Side-chain changes in a nanobody against a DUF3887 protein

Our target was a DUF3887 domain-containing protein from cyanobacteria. Its site combined a largely hydrophobic patch among helices with neighbouring strands that offered aromatic side chains and backbone hydrogen bonds.

Target sequence: MKSTPSNQPEQSVQKTFTNLINALEQNNYTNFISQGNPAFKEGLTKQIFTHVSEQLAPRLKKGYSSVFLTKLNQQGYQVYLWKLSFKDGSDDIVARLSLKDAKVAGFWLN

Starting nanobody: EVQVVESGGGLVQPGGSLRLSCAASGFTFPLGGNAMGWYRQAPGNQHERVAIIGWGGKTNYPDSVKGRFTISRDNAKNTGYLQMNSLKSEDTAVYYCATSEGPGIDGKLDYWGQGTQVTVSS

Predicted structure:
């Protein structure tokens, strides 16, 4: 099955997603929250971020790939989904990015 | 799987207080951006939202409980709380906690617990 150009998010959204994943890999809290809206920033402490980054960064550093899945409109938010696959053979993760007014309102990895 | 479990329900006299807890689990990497809410349903009635709290701490309450109920959350524990004061017989209901995978503060929440009974009776 061939991927088409219409099955990709806007470049700015892809860049935001890539920046969030890179910040997790590098344990960079400041860069991670920098694109967030005020509520996202207030609710995500450095302690919470660092705990997740320490768990996920080793897997990211061993190599991963991402595939854009879909875009949803939900409650006035634009929601974007990617599949993350890891070279270490661990389970795939779905990344969910919620945006409003070009700011990160939510980021979820499951 | 995401699970939501309520606790803290019980029997209390009018004017009394209860504190409900809501534990969410099953999130693999909880980086936030979700909302948490409390709903109640008495027999024969529709669900009523009694509190909602956003990831950053913004809250909303209906007039029926405003000033008596306080929602709070601990993002590090993925846990929410509902402090219920000055309880009335009309507050008797099954109380449900719900949460979302997104900011959801406008009241659409995805994961619901089984509920905890609150009975206000003399």

Every structure and binding outcome here was computed rather than measured. Numbering ran sequentially along each chain, not by an antibody scheme.

At the start, the binder's CDR1 laid Phe29 and Leu31 on the hydrophobic patch. Its CDR2 set Trp55 against target Phe40 and Leu44, while CDR3 reached the strands. This design was our first lead.

We began with L31T and G32D in CDR1, and predicted binding deteriorated sharply. Binder Leu31 had nestled among target Leu24, Phe32, Val52, Phe107 and Leu109, but the variant could not be placed reliably. Polar side chains probably suited this greasy region poorly, though either change could have been responsible. We kept the start.

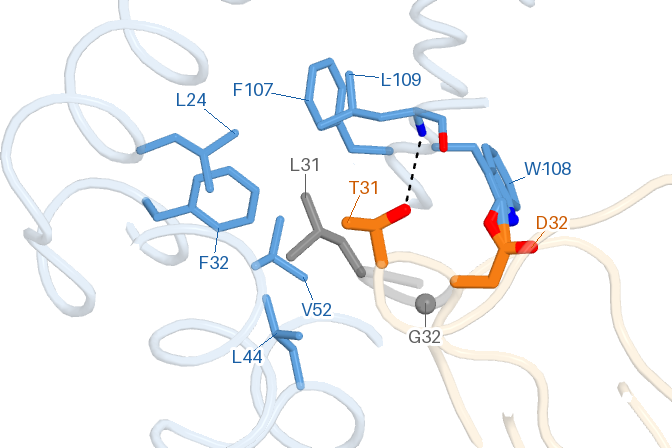
L31T and G32D near target Leu24, Phe32, Val52 and Phe107, with old side chains gray, new ones orange and target residues blue. The close-ups each come from a single predicted structure, whose polar contacts are dashed; the text follows the consensus of the predictions, so the two can differ.

In the calculations, E101R in CDR3 appeared to boost binding. The glutamate had formed a salt bridge with target Arg96 and leaned on Trp108. Arginine instead lay against Arg96 and made a backbone hydrogen bond to Trp108, while binder Gly32 gained one with target Phe107. These contacts may have outweighed the like charges. This variant became the current lead.

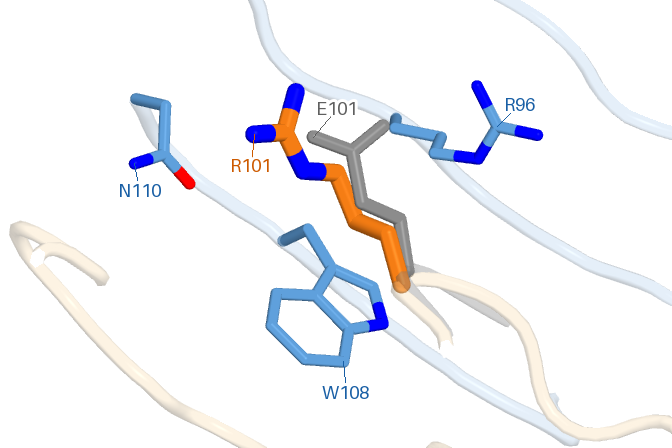
E101R beside target Arg96, Trp108 and Asn110.

With T28Q and G102F, the nanobody was predicted to bind better than the current lead. Binder residue 28 touched target Asn110 either way. In CDR3, however, a glycine without a stable partner became a ring resting on target Gln74, Gln75, Tyr77 and Val79. That added packing was the likelier cause, and both changes were carried forward.

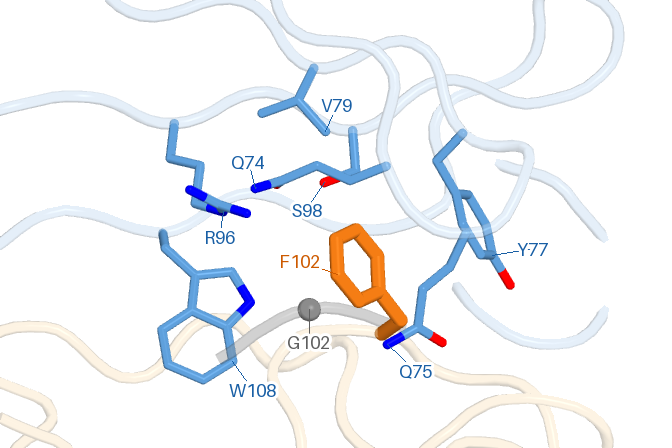
G102F among target Gln74, Gln75, Tyr77 and Val79.

F29Y with G107A was a predicted improvement. Binder Tyr29 gave up contact with target Gln55 and Ile93 but kept Val52, Leu56 and the backbone pairing with Leu109, and added a hydrogen bond to Arg59. Tyrosine plausibly suited a hydrophobic patch with a polar rim, although it was not tested alone. Binder residue 107 only grazed target Gln75 in either form. Both changes joined the current lead.

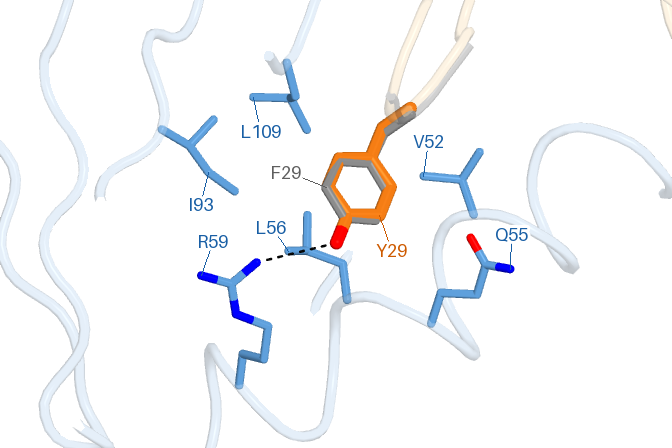
F29Y with target Val52, Leu56, Arg59 and Leu109.

On making F27Y and N34Q, modelled binding deteriorated. Both CDR1 positions rested on target Trp108 before and after, so the contacts offered no clear explanation. Neither change was kept.

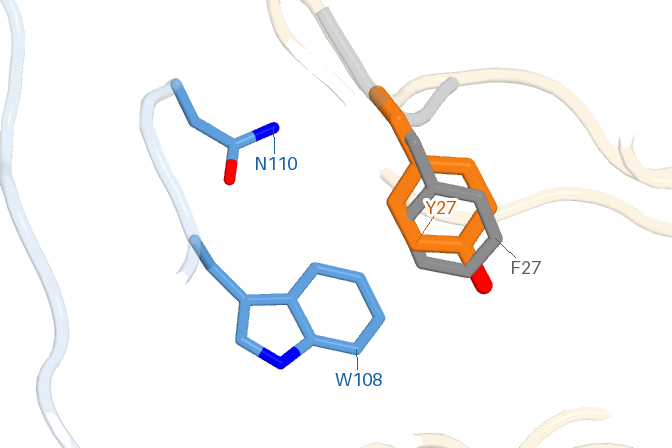
F27Y beside target Trp108 and Asn110.

Next came G32W and G33W, and predicted binding fell far below the current lead. Binder Gly32 had paired with the backbone of target Phe107, with its neighbour Gly33 skimming the same strand. No dependable pose emerged, perhaps because two bulky rings could not fit where the loop ran so close. The glycines stayed.

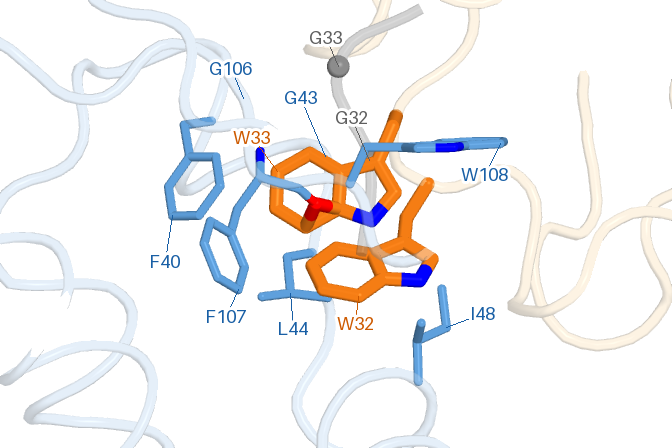
G32W and G33W near target Gly106, Phe107 and Trp108.

G56D with D110L appeared to compromise binding in the model and was set aside. In CDR2, Gly56 had brushed target Ala39, Glu42 and Gly43, whereas aspartate settled on Ala39. Binder residue 110 remained at the fringe of target Gln75. A negative charge near Glu42, or simply the added side chain, may have been unwelcome.

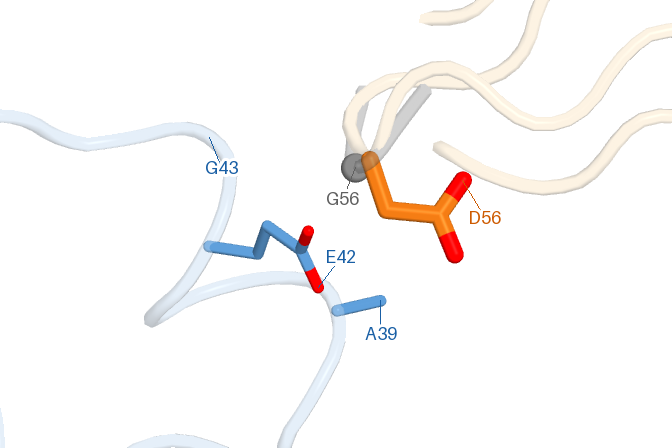
G56D beside target Ala39, Glu42 and Gly43.

With P30T and F102G, we had a far poorer predicted binder, and the lead stood. Binder residue 30 made only glancing contacts in either form. Removing the ring at 102 erased its packing on target Gln74, Gln75, Tyr77 and Val79. That loss probably mattered, though losing proline could also have loosened CDR1.

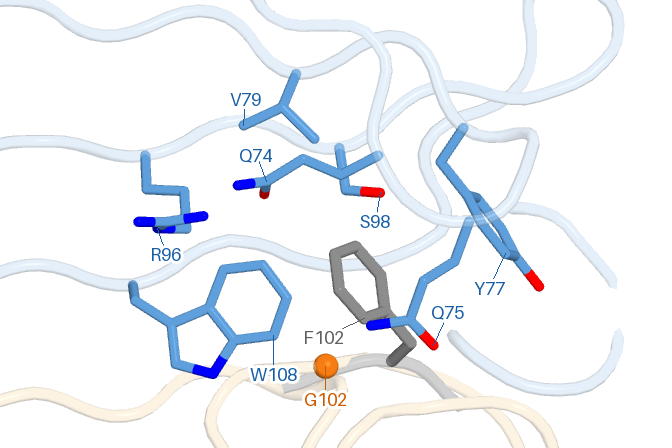
F102G among target Gln74, Gln75, Tyr77 and Val79.

G33Q alone was computed to be a large setback and was dropped. Where glycine had only skimmed the strand, glutamine made a backbone hydrogen bond to target Trp108, but the nanobody shifted. Binder Tyr29 lost its backbone pairing with target Leu109, and binder Phe27 and Asn34 came off Trp108. Accommodating one side chain apparently disturbed much of the loop.

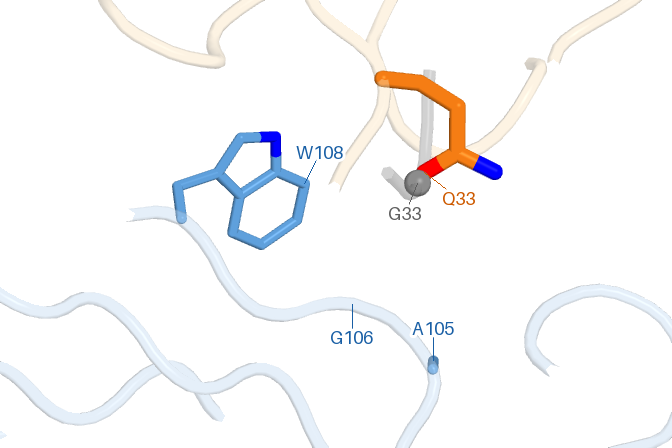
G33Q near target Ala105, Gly106 and Trp108.

Under R101M and F102I, predicted binding held steady, leaving the lead unchanged. Methionine kept the contact with target Arg96, without arginine's like charge, and added Trp108. Isoleucine covered target Gln75 and Tyr77 but no longer reached Gln74 or Val79. Both changes may have been neutral, or their effects may have cancelled.

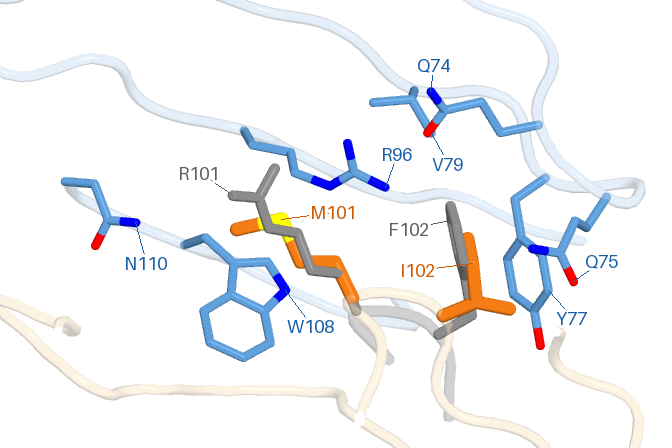
R101M and F102I with target Gln75, Tyr77, Arg96 and Trp108.

For G104I and K108Q, both in CDR3, computed binding deteriorated greatly. Isoleucine pressed on target Tyr77, which glycine had scarcely reached, but binder residue 108 lost its backbone hydrogen bond to target Gln75. The bond from binder Gly32 to target Phe107 also disappeared. An altered loop shape was a possible cause, and we kept neither change.

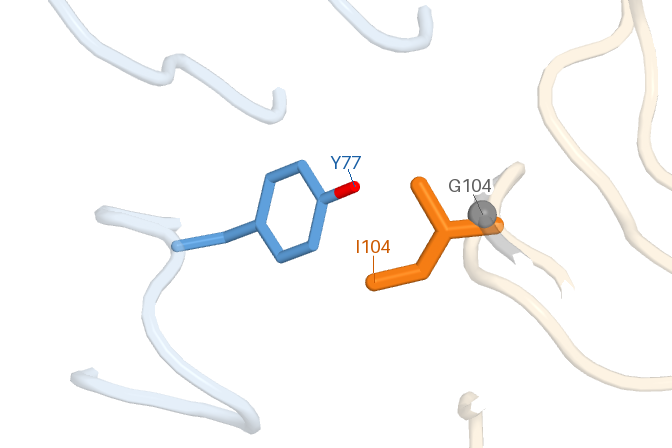
G104I beside target Tyr77.

In the model, G56Y appeared to compromise binding severely and was discarded. Tyrosine turned a light touch on target Ala39 into real packing, yet the binder's neighbouring Trp55 lost both its packing and its hydrogen bond with target Phe40. Bulk here seemed to cost a more valuable contact next door.

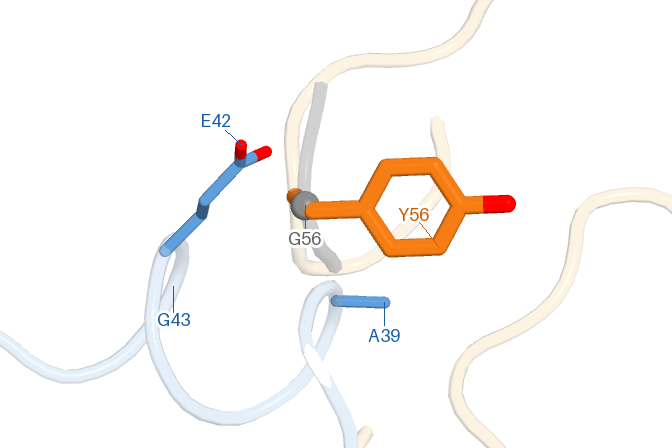
G56Y near target Ala39, Glu42 and Gly43.

F102Y gave what was expected to be a much poorer binder than the current lead. Phenylalanine had fitted against target Gln74, Gln75, Tyr77 and Val79, while the tyrosine variant found no convincing placement. The only difference was a hydroxyl, which may have lacked room or a hydrogen-bonding partner. Phenylalanine stayed.

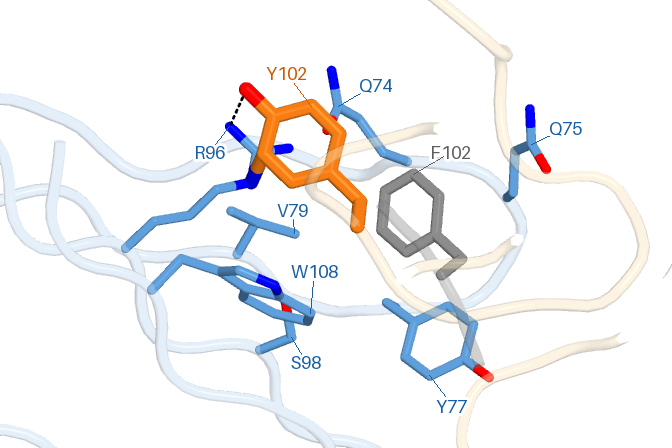
F102Y among target Gln74, Gln75, Tyr77 and Val79.

R101G with P103A was a major predicted setback and went no further. Binder residue 101 traded its packing on target Arg96 for a backbone hydrogen bond to Trp108. Binder residue 103 left target Tyr77 for Ala39 and Phe40, and paired with the backbone of Ala105. Adding glycine and removing proline both tend to loosen a loop, which may have let CDR3 rearrange unfavorably.

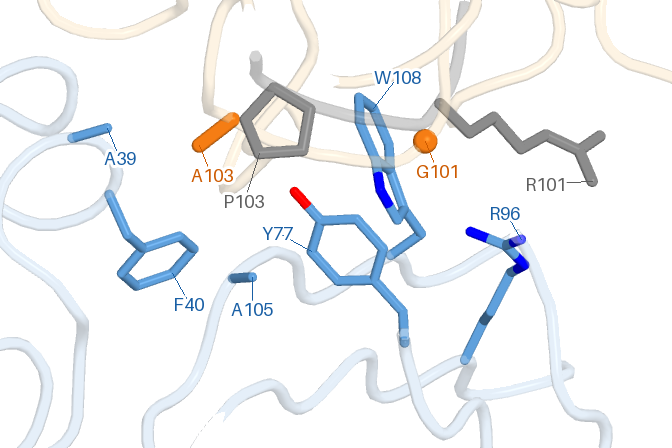
R101G and P103A with target Phe40, Tyr77, Arg96 and Trp108.

With F102H and G104I, modelled binding dropped steeply against the current lead, which we retained. Binder Phe102 had rested on target Tyr77 and its neighbours, with Gly104 just brushing that tyrosine, but the variant's pose was uncertain. A more polar ring, the lost glycine, or both could have been responsible.

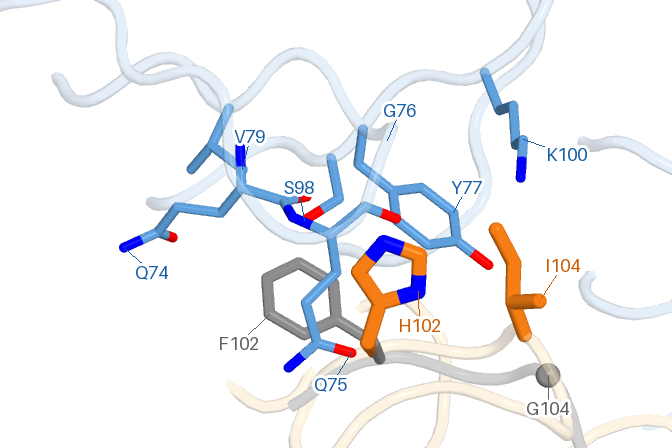
F102H and G104I, laid onto the earlier design's pose, near target Gln75, Tyr77 and Val79.

Then came R101D and K108T, and predicted binding was essentially unchanged, so the lead remained. Aspartate lay against target Arg96, as arginine had, and made a backbone hydrogen bond to Trp108. Threonine preserved lysine's backbone hydrogen bond to target Gln75. Reversing the charge brought no evident gain in this pair, suggesting that charge was not decisive at binder position 101.

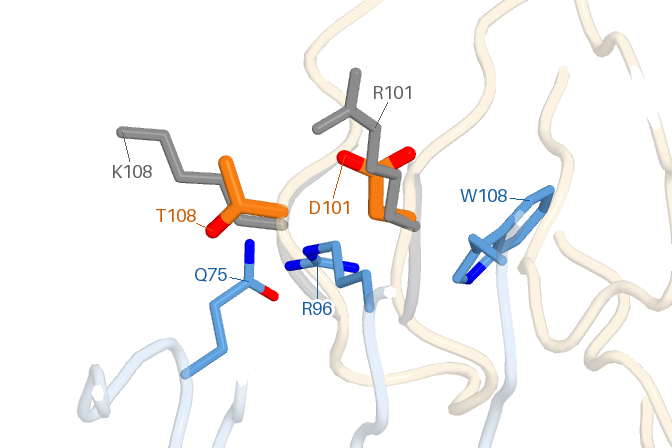
R101D and K108T beside target Gln75, Arg96 and Trp108.

Q28T with N34P appeared to weaken computed binding, and neither was adopted. Threonine sat more closely on target Asn110 than glutamine had, and proline kept asparagine's contact with target Trp108. However, binder Gly32 lost its bond to target Phe107, possibly because proline constrained the nearby backbone.

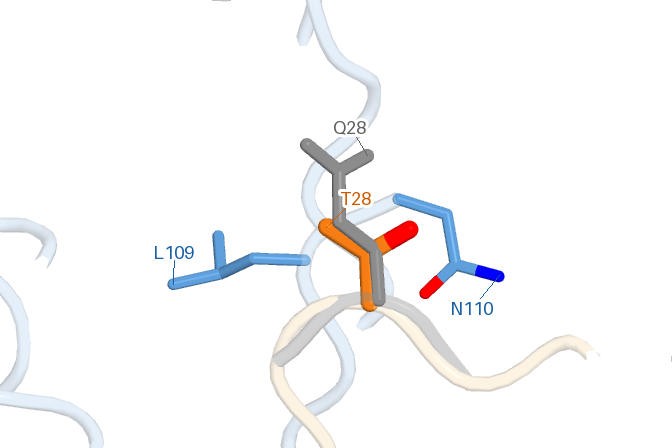
Q28T next to target Leu109 and Asn110.

Carrying F102V and D110Q, the nanobody was predicted to be on par with the current lead and did not replace it. Like isoleucine, valine held target Gln75 and Tyr77 while giving up Gln74 and Val79. Binder residue 110 still hardly met the target. A smaller nonpolar side chain again seemed adequate at 102.

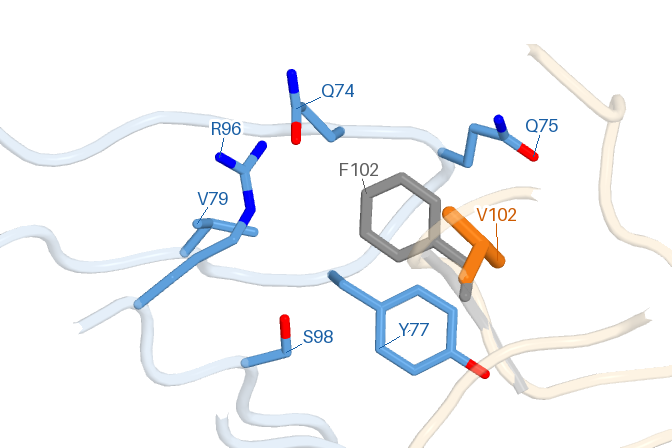
F102V among target Gln74, Gln75, Tyr77 and Val79.

G32L with P103F was a large setback in the predictions and was rejected. Binder Gly32 had bonded to the backbone of target Phe107, and binder Pro103 had leaned on target Tyr77. With both enlarged, no trustworthy pose was found, perhaps through crowding or changed loop shapes.

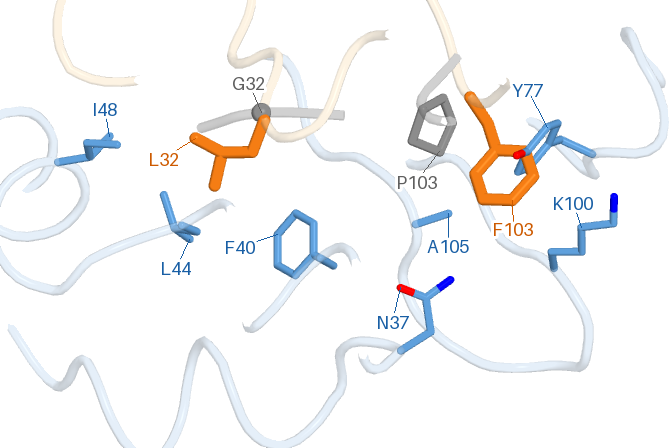
G32L and P103F, laid onto the earlier design's pose, near target Phe40, Leu44, Tyr77 and Ala105.

The best design overall carried T28Q, F29Y, E101R, G102F and G107A. It had a confidently modelled interface and was predicted to bind far better than the start.

Its sequence: EVQVVESGGGLVQPGGSLRLSCAASGFQYPLGGNAMGWYRQAPGNQHERVAIIGWGGKTNYPDSVKGRFTISRDNAKNTGYLQMNSLKSEDTAVYYCATSRFPGIDAKLDYWGQGTQVTVSS

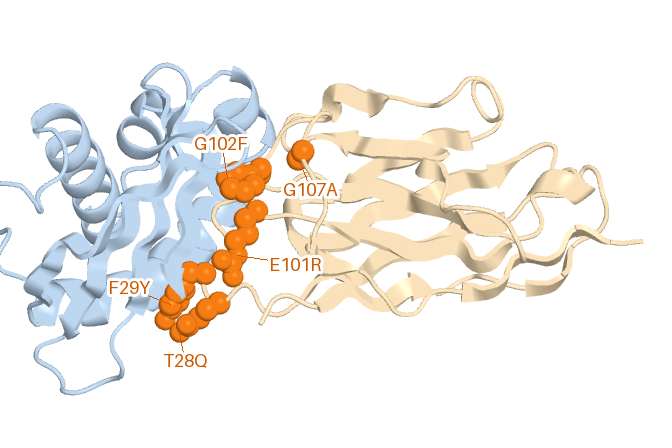
The whole final complex, with the target pale blue, the binder pale orange and side chains that differ from the start as orange spheres.

So what did this target want? In CDR1, the predictions favored leucine at 31 in the hydrophobic patch and an aromatic at 29, with tyrosine reaching target Arg59. Binder Phe27 and Asn34 rested on target Trp108, and glycines at 32 and 33 seemed to let the loop hug the strand. In CDR2, they favored Trp55 with glycine beside it, while the binder's framework residues Asn75 and Ala76 met target Gly43 and Ile48.

In CDR3, they favored a nonpolar residue at 102, with phenylalanine, isoleucine and valine all appearing in comparable designs. Those designs also kept binder Pro103 on target Tyr77, glycine at 104 and a backbone bond from binder residue 108 to target Gln75. Position 101 accepted arginine, methionine or aspartate in the combinations tried.

The predictions argued most directly against glutamine at binder position 33 and tyrosine at 56 or 102. Paired changes also cautioned against polarity at 31, replacing glycine at 32 or 104, and adding or removing loop prolines. A new contact was seldom worth disturbing those already in place.